Q: The target is a barstar (barnase inhibitor) domain-containing protein from Snodgrassella: MELKTITLDLSNIKDLDSLYNELSLLFGFPDFCGKNVNALIDCMSGVRFPEEGMTKVNICRDECFMLEIKGLCDAPNEIKNTIIFVIECVNERYLIDKMNPAFLLHLIR

The starting binder is a nanobody, numbered sequentially along its chain: EVQLVESGGGLVQAGESLRLSCAASGSISSANMVGWYRQPPGKQREGVAAITSGGGPGYAESVKGRFAISKANAKNTVYLQMNSLRPEDTAVYYCKVRIRLRSYWGQGTQVTVSS

A model of the two together, with the target as the first chain:
Amino acid sequence: MELKTITLDLSNIKDLDSLYNELSLLFGFPDFCGKNVNALIDCMSGVRFPEEGMTKVNICRDECFMLEIKGLCDAPNEIKNTIIFVIECVNERYLIDKMNPAFLLHLIR
Amino acid sequence: EVQLVESGGGLVQAGESLRLSCAASGSISSANMVGWYRQPPGKQREGVAAITSGGGPGYAESVKGRFAISKANAKNTVYLQMNSLRPEDTAVYYCKVRIRLRSYWGQGTQVTVSS
């Protein structure tokens, strides 16, 4: 299983809107998606399915994103909880469909 | 496993309205996302509108204020109300339903807007 690294820097993330905007920039979400946690889960669930058009940054079936999270320790609790919840939900969808998780978390400073 | 059939397309004059329907063969109440896409002549397919689970509708900037997406769970149907149509709205319109990791697409319905 190959890892594709992408970095989520939380240094300037103060609220859920800025978190959503940063993830949308990193993964290339469509402009017609709503700005909510369910939309975030739905869009990120599509990273192995570029034909679905939910992300512009994708991985193959035998790849996994290494999501490096910079600045987690000092981030607001709401941001920490949202990131963990989204990643858990995305990986759960893959598990239910008997696929390897799409995201691994790597916490860095 | 879910089949989608679009209807309501046709030829209209600029400024007129159309309502597209998308009938699903199974329940859409559990869908994570329902949406409409379009493919203009000679161009790539582009997103138009979507409703995510637990959220309100979202729209592409080019249709905001003119189009309205809705769903009727009891009828297993997704709608697209298209008002103030313009020639650049001419396209084949496709319905999409996403359930977990899978998307289901309709065959498309043609909308042609003459000036």
């Amino acid at each position: 299983m190959e890892l594709k690294t992408i970095t989520l820097d939380l240094s300037n993330i103060k609220d859920l809107d800025s978190l959503y905007n940063e993830l949308s920039l990193l993964f290339g979400f469509p402009d017609f998606c709503g700005k909510n946690v369910n939309a975030l889960i739905d869009c990120m669930s599509g990273v192995r399915f570029p034909e679905e058009g939910m992300t512009k940054v994708n991985i193959c079936r035998d790849e996994c994103f290494m999501l490096e999270i910079k600045g987690l320790c000092d981030a607001p609790n709401e941001i920490k909880n949202t990131i963990i919840f989204v990643i858990e939900c995305v990986n759960e969808r893959y598990l239910i469909d008997k696929m390897n998780p799409a995201f691994l978390l790597h916490l860095i400073r | 496993e879910v089949q989608l059939v679009e209807s309501g397309g046709g030829l209209v004059q600029a400024g007129e309205s159309l309502r597209l329907s998308c009938a699903a063969s199974g329940s859409i109440s559990s869908a994570n996302m329902v949406g409409w896409y379009r493919q203009p002549p000679g161009k790539q397919r582009e997103g138009v509108a979507a409703i995510t689970s637990g959220g309100g509708p979202g729209y592409a900037e080019s249709v905001k204020g003119r189009f309205a997406i809705s769903k009727a769970n009891a009828k297993n149907t997704v709608y697209l109300q298209m008002n103030s149509l313009r020639p650049e709205d001419t396209a084949v319109y496709y319905c999409k339903v996403r359930i977990r990791l899978r998307s289901y697409w309709g065959q498309g319905t043609q909308v042609t807007v003459s000036s």

A: All structures and binding effects here are inferred by computation, not observed.

Q: How would you characterise binding after Thr52Phe and Ser53Glu in CDR2?

A: Greatly improved, by prediction, making this the current lead. Thr52 hydrogen-bonds to target Asn36 and touches Ala39. Phe52 gives up that bond but rests against target Phe32, Cys33, Ala39, Asp42, Cys43 and Met54. Glu53 keeps a backbone hydrogen bond to target Asn38 and adds packing there. The ring plausibly buries surface that threonine cannot reach, though neither substitution is isolated.

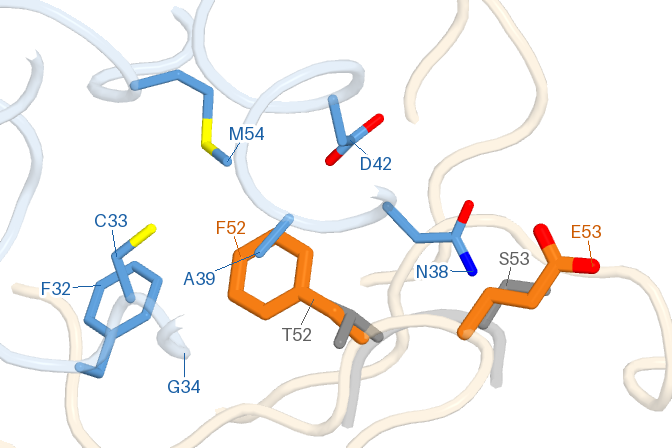
Thr52Phe and Ser53Glu near target Phe32, Asn38, Ala39 and Asp42, with old side chains gray, new ones orange and target residues blue. Throughout, dashed lines are the polar contacts of just the one model drawn; only those that persist from model to model count as bonds in the text.

Q: Does the Asn32Ser variant, in CDR1, bind less well than the current lead?

A: Yes, it is predicted to bind less well and is dropped. Asn32 lies against target Arg93, whereas serine hydrogen-bonds to target Asp42. The new bond apparently fails to repay the lost packing here.

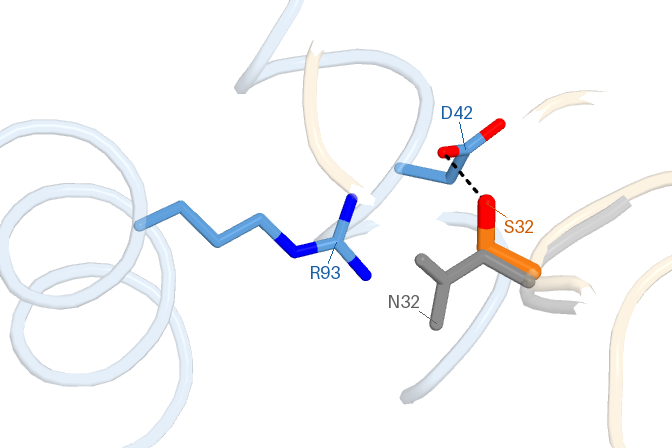
Asn32Ser with target Asp42 and Arg93.

Q: Are Met33Ser in CDR1 and Leu101Val in CDR3 likely to harm binding?

A: No, they are predicted to be neutral together, so the lead stays. Position 33 trades packing on target Phe32 for a hydrogen bond to Asp42. Val101 keeps leucine's contacts with target Phe49, Arg93, Tyr94 and Asp97, loses Ser45, and gains a backbone hydrogen bond to Asp97. Gains and losses may cancel.

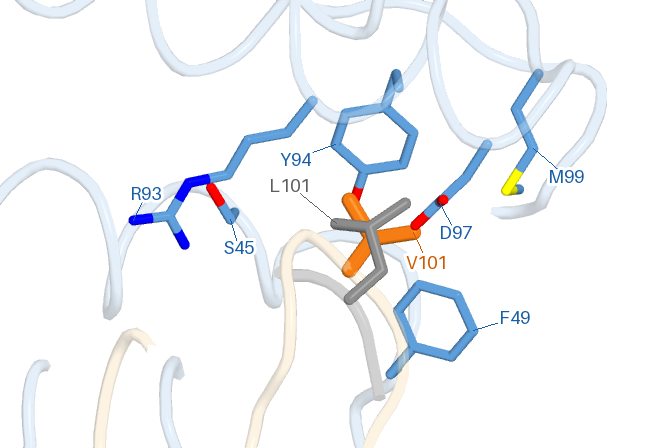
Leu101Val among target Ser45, Phe49, Arg93, Tyr94 and Asp97.

Q: Will the target be bound less tightly if Met33Ser and Leu101Val come with Arg100His and Arg102Ile in CDR3?

A: No, more tightly in the model, and all four enter the lead. Ser33 and Val101 behave as before. His100 keeps arginine's backbone bond to target Arg93 and extends its packing from Ile96 to Arg93 and Asp97. Arg102 has no steady contact, but the Ile102 backbone bonds to target Asp97. As the first pair was neutral, the added pair probably helps, perhaps by seating the loop more closely.

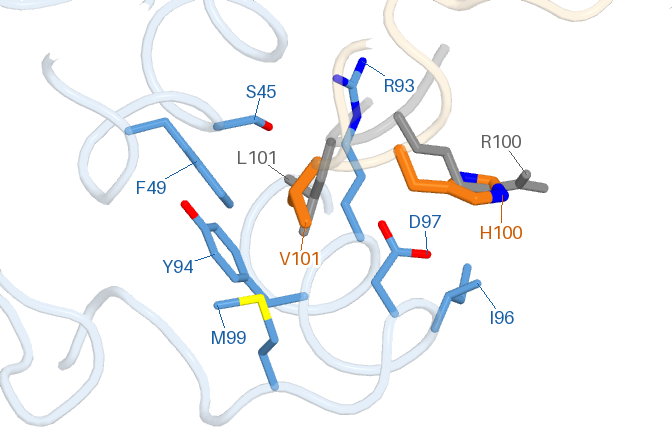
Leu101Val and Arg100His near target Phe49, Arg93, Tyr94, Ile96 and Asp97.

Q: What happens to affinity when Asn32Ser is introduced into this lead?

A: Predicted affinity holds steady, and Asn32 stays. Serine again loses the packing on target Arg93, now only grazing it and Asp42. The cost of this substitution evidently depends on its surroundings.

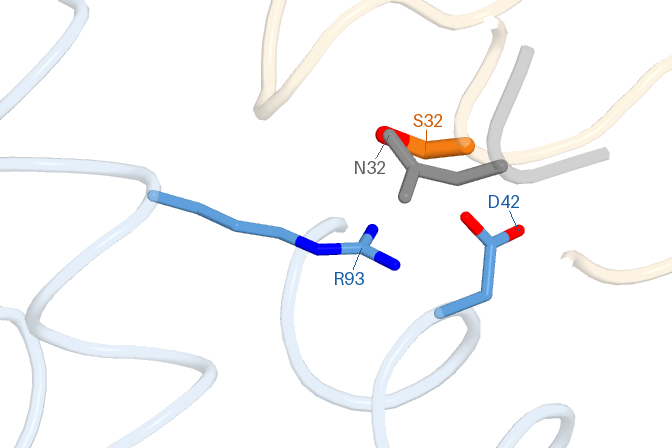
Asn32Ser beside target Asp42 and Arg93.

Q: How would you describe binding with Asn32Arg, Phe52Leu, Arg98Pro and Ile102Phe?

A: Severely impaired, by prediction, and the set is rejected. No reliable bound arrangement emerges, so the new contacts are unknown. In the lead, CDR3 Arg98 forms salt bridges with target Asp42 and Glu52. Proline cannot make these and may distort the loop, but any of the four could contribute.

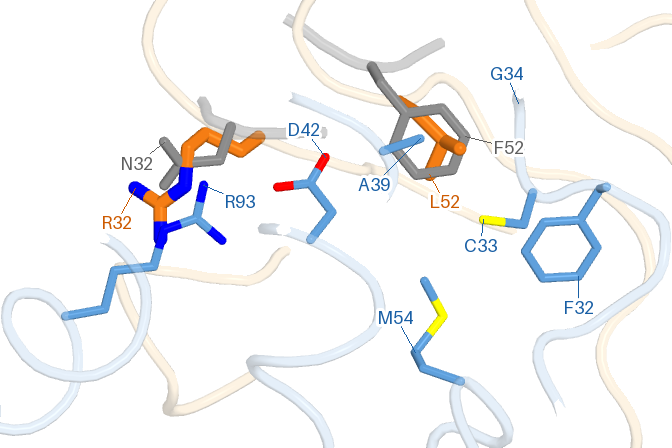
Phe52Leu and Asn32Arg with target Phe32, Ala39, Asp42 and Arg93.

Q: Does a variant with Glu53Trp and Gly58Tyr in CDR2 bind less well?

A: Yes, the prediction is weaker, so neither is kept. Trp53 retains the backbone bond to target Asn38. Gly58 only brushes target Phe32, while tyrosine packs against Phe32, Lys35 and Asn36 and hydrogen-bonds to Asn36. Binder Ile102 loses its bond to target Asp97, but the contacts do not clearly explain the decline.

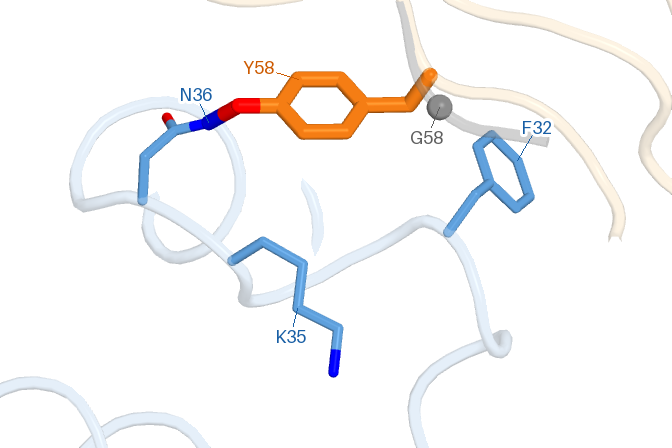
Gly58Tyr with target Phe32, Lys35 and Asn36.

Q: Is Glu53Asp likely to be harmful?

A: No, it is predicted to be neutral, and Glu53 stays. The bond to target Asn38 uses the backbone, so it survives a shorter side chain. Binder Ile102 again loses its bond to target Asp97, suggesting that this loss alone costs little.

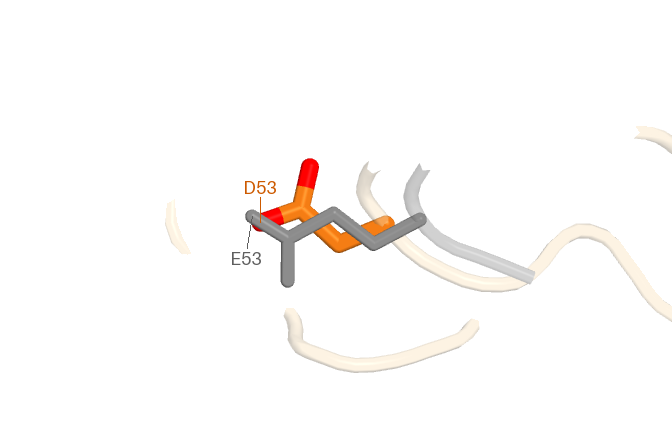
Glu53Asp, with no target residue close enough to be drawn.

Q: Will the target be held less tightly after Ser33Phe with Glu53Asp?

A: Yes, less tightly in the model, and the pair is discarded. Asp53 keeps the backbone bond to target Asn38. Phe33 replaces serine's hydrogen bond to target Asp42 with packing on Phe32 and Asp42, while binder His100 loses its bond to target Arg93. Since Glu53Asp alone was neutral, the likelier cause is a rigid, nonpolar ring beside a carboxylate.

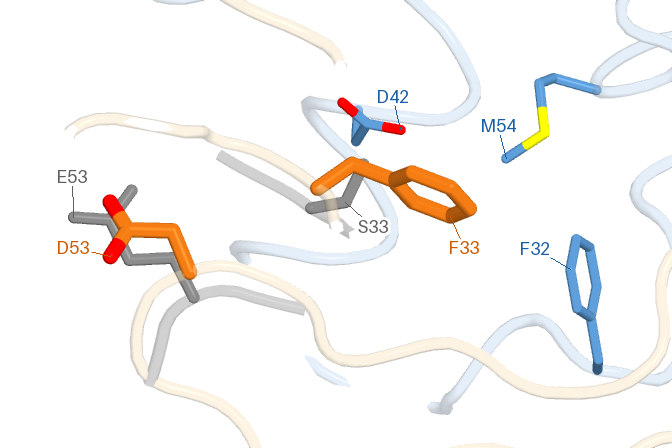
Ser33Phe and Glu53Asp with target Phe32, Asp42 and Met54.

Q: What does Tyr59Lys in CDR2 do to affinity?

A: Computed affinity is about the same, and Tyr59 remains. Either side chain only skims target Asp31 and Phe32, so there is probably little to gain or lose.

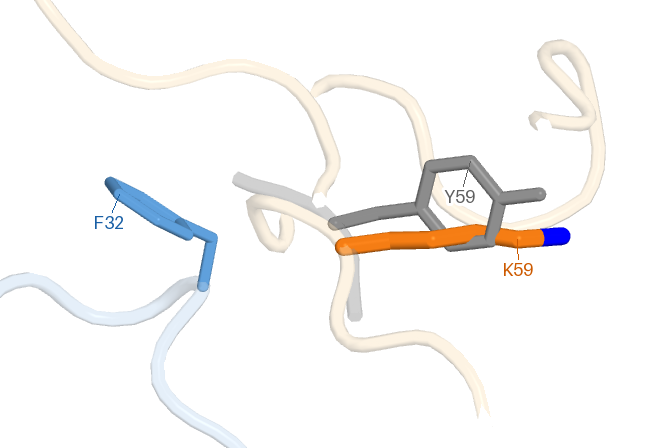
Tyr59Lys near target Phe32.

Q: How would you characterise the effect of Pro57Lys in CDR2?

A: Binding is predicted to improve, and Lys57 joins the lead. Proline has no steady contact, and lysine only grazes target Gly34. However, binder Phe52 and Glu53 now pack against target Asn38, with Phe52 leaving Cys33. Removing proline may let the loop settle differently.

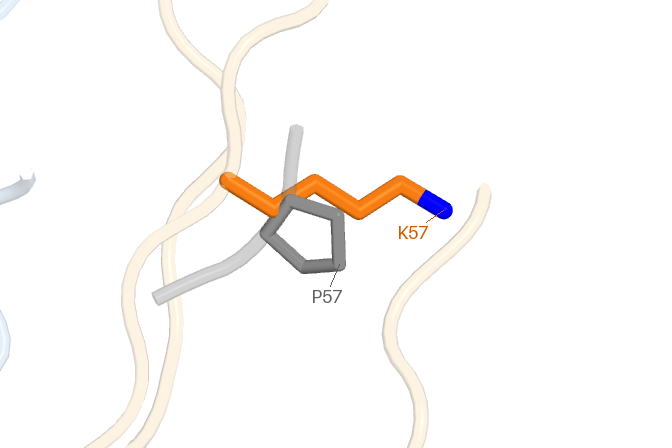
Pro57Lys, with no target residue near enough to be drawn.

Q: Does the variant with Glu53Asp and CDR3 Lys96Asp bind less well than the current lead?

A: Yes, far less well by prediction, and it is rejected. Asp53 preserves the contacts with target Asn38. Lys96 forms a salt bridge with target Glu52, whereas Asp96 has no steady contact. Glu53Asp was harmless earlier, so the charge reversal is the probable cause, turning attraction into possible repulsion.

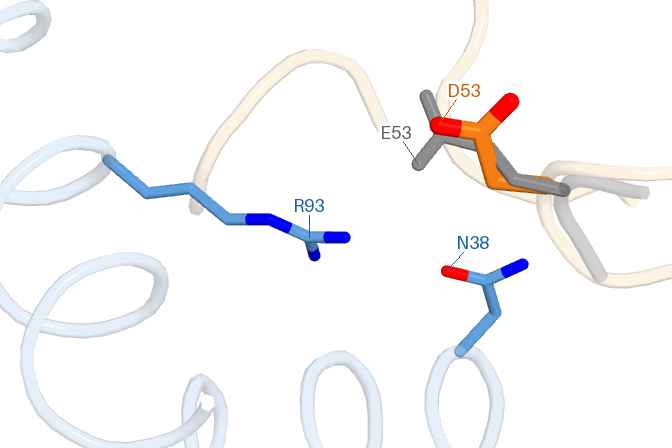
Glu53Asp with target Asn38 and Arg93.

Q: Are Glu53Ser, Lys57Pro, Ile99Phe and Ile102Lys likely to be harmful together?

A: Yes, harm is predicted, so the lead stands. Ser53 keeps the backbone bond to target Asn38 but loses the packing, and Pro57 loses the light touch on target Gly34. In CDR3, position 99 only grazes target Asp97 either way. Lys102 lies against that aspartate but lacks isoleucine's backbone bond to it and packing on target Phe49. Undoing the helpful Pro57Lys may account for part of the loss.

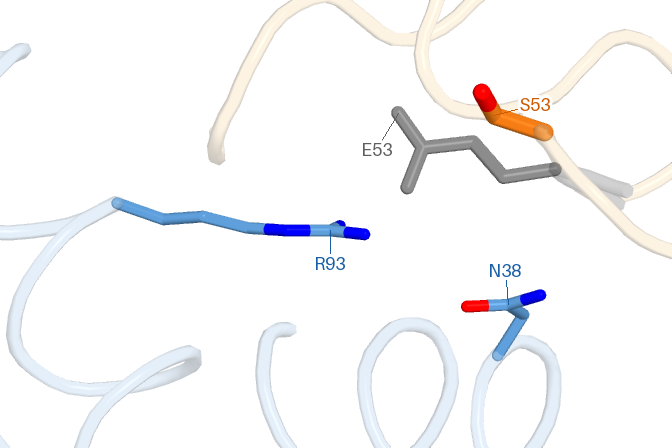
Glu53Ser with target Asn38 and Arg93.

Q: Will the target be bound less tightly after Asn32Ser with Gly56Glu in CDR2?

A: No, tighter binding is predicted, and both enter the lead. Ser32 again gives up packing on target Arg93. Gly56 only brushes target Asn36, but glutamate packs against Asn36 and Asn38 and hydrogen-bonds to Asn38, while binder Glu53 loses its backbone bond there. Carboxylates pair well with amides, and Asn32Ser never helped alone, so Glu56 is the likelier source of the gain.

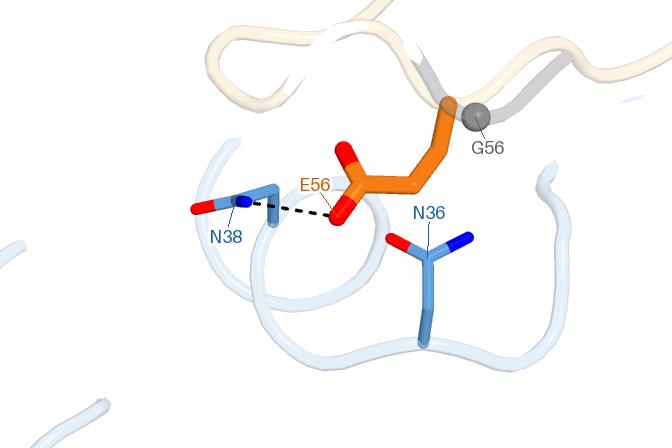
Gly56Glu with target Asn36 and Asn38.

Q: What happens to affinity with Phe52Trp, Glu53Thr, Tyr59Trp and Arg98Met?

A: Predicted affinity falls, and none is kept. Trp52 adds contacts with target Cys33 and Gly34, and Trp59 stays peripheral. Thr53 loses the salt bridge that Glu53 makes to target Arg93 in this lead. Met98 touches target Ser45 but gives up arginine's bridges to Asp42 and Glu52. The lost charge pairs plausibly outweigh the extra packing.

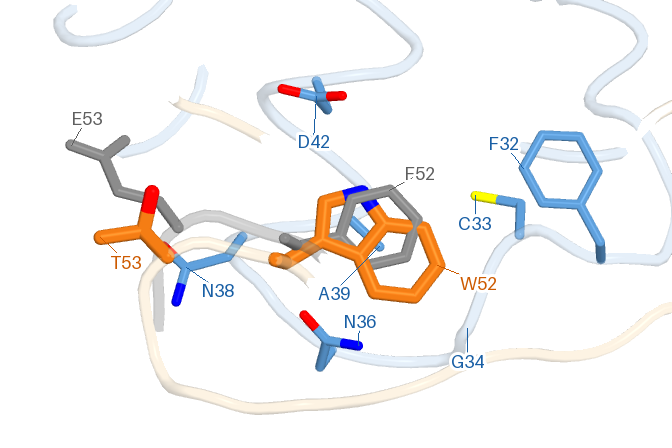
Phe52Trp and Glu53Thr near target Cys33, Gly34, Asn38, Ala39 and Asp42.

Q: How would you describe binding after Ser32Gly, Phe52Ile, Tyr59Trp and Val101Thr?

A: Greatly impaired in the model, and the set is dropped. Positions 32 and 59 remain marginal. Ile52 no longer reaches target Asp42, and binder Glu56 loses its hold on target Asn38. Thr101 gains a hydrogen bond to target Asp97 but puts a hydroxyl by the rings of target Phe49 and Tyr94. Poorer packing in both loops may be responsible.

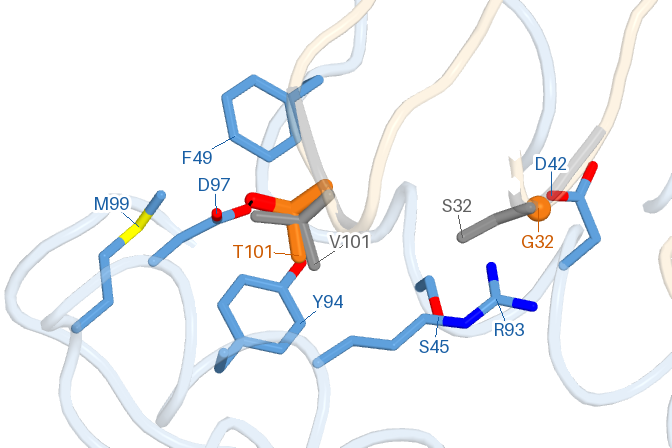
Val101Thr and Ser32Gly with target Asp42, Phe49, Arg93, Tyr94 and Asp97.

Q: Does the variant with Phe52Val, Gly54Pro, Arg98Lys and Val101Tyr bind less well?

A: Yes, it is predicted to be much weaker and is rejected. The model finds no trustworthy placement, so explanations are tentative. Val52 offers less surface than the ring, Pro54 may constrain CDR2 near target Asn38, Lys98 may not span target Asp42 and Glu52, and Tyr101 may crowd valine's site.

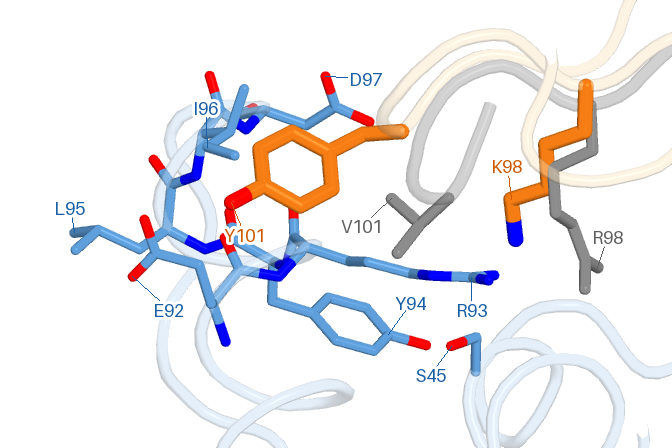
Val101Tyr and Arg98Lys laid onto the earlier design's pose, near target Ser45, Arg93, Tyr94 and Asp97.

Q: Is Ser33Asn likely to be harmful?

A: Yes, predicted binding drops sharply, and Ser33 stays. Asparagine keeps the hydrogen bond to target Asp42 and adds packing, but binder Phe52 and Glu56 stop packing against target Asn38. The larger side chain may displace CDR2, though new hydrogen bonds from binder Ser32 and Glu53 leave the size of the loss poorly explained.

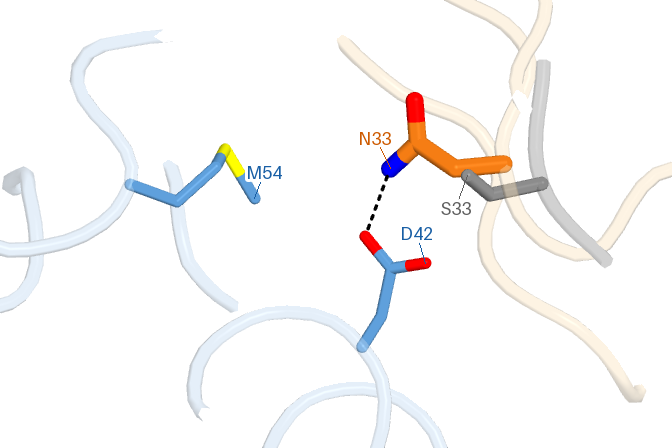
Ser33Asn with target Asp42 and Met54.

Q: Which design comes out best overall?

A: The lead from step 14, predicted to bind far better than the start. It carries Asn32Ser, Met33Ser, Thr52Phe, Ser53Glu, Gly56Glu, Pro57Lys, Arg100His, Leu101Val and Arg102Ile: EVQLVESGGGLVQAGESLRLSCAASGSISSASSVGWYRQPPGKQREGVAAIFEGGEKGYAESVKGRFAISKANAKNTVYLQMNSLRPEDTAVYYCKVRIHVISYWGQGTQVTVSS

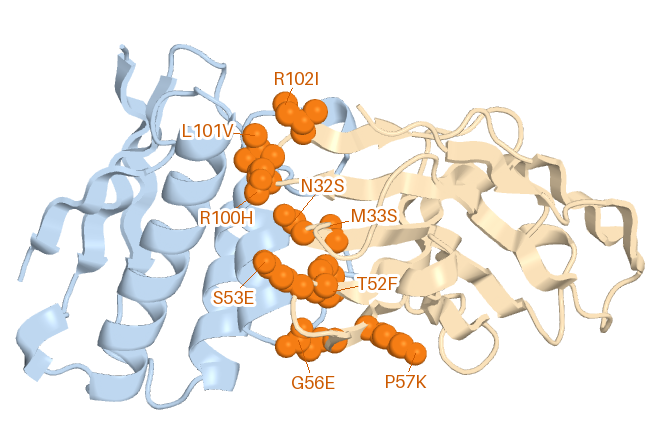
The whole final complex, with the target pale blue, the binder pale orange and side chains that differ from the start as orange spheres.

Q: What does this target want from a binder?

A: The predictions favor an aromatic ring at binder position 52, with phenylalanine against target Asn38, Ala39 and Asp42. Nearby, they favor Glu56 reaching target Asn38, Glu53 facing target Arg93, and lysine over proline at 57. Framework Tyr37 and CDR2 Ala50 cover target Phe32.

The target's acidic Asp42 and Glu52 are best met by the binder's positive Arg98 and Lys96, with Ser33 hydrogen-bonding to Asp42. The target patch of Phe49, Arg93, Tyr94, Ile96 and Asp97 suits binder His100 followed by aliphatic residues at 101 and 102.

The predictions argue against asparagine or phenylalanine at binder position 33 and an acid at 96. Less certainly, because these came in combinations, they disfavor replacing Arg98, shrinking Phe52, or putting a polar or bulky residue at 101. Extra contacts alone are no guarantee of better predicted binding.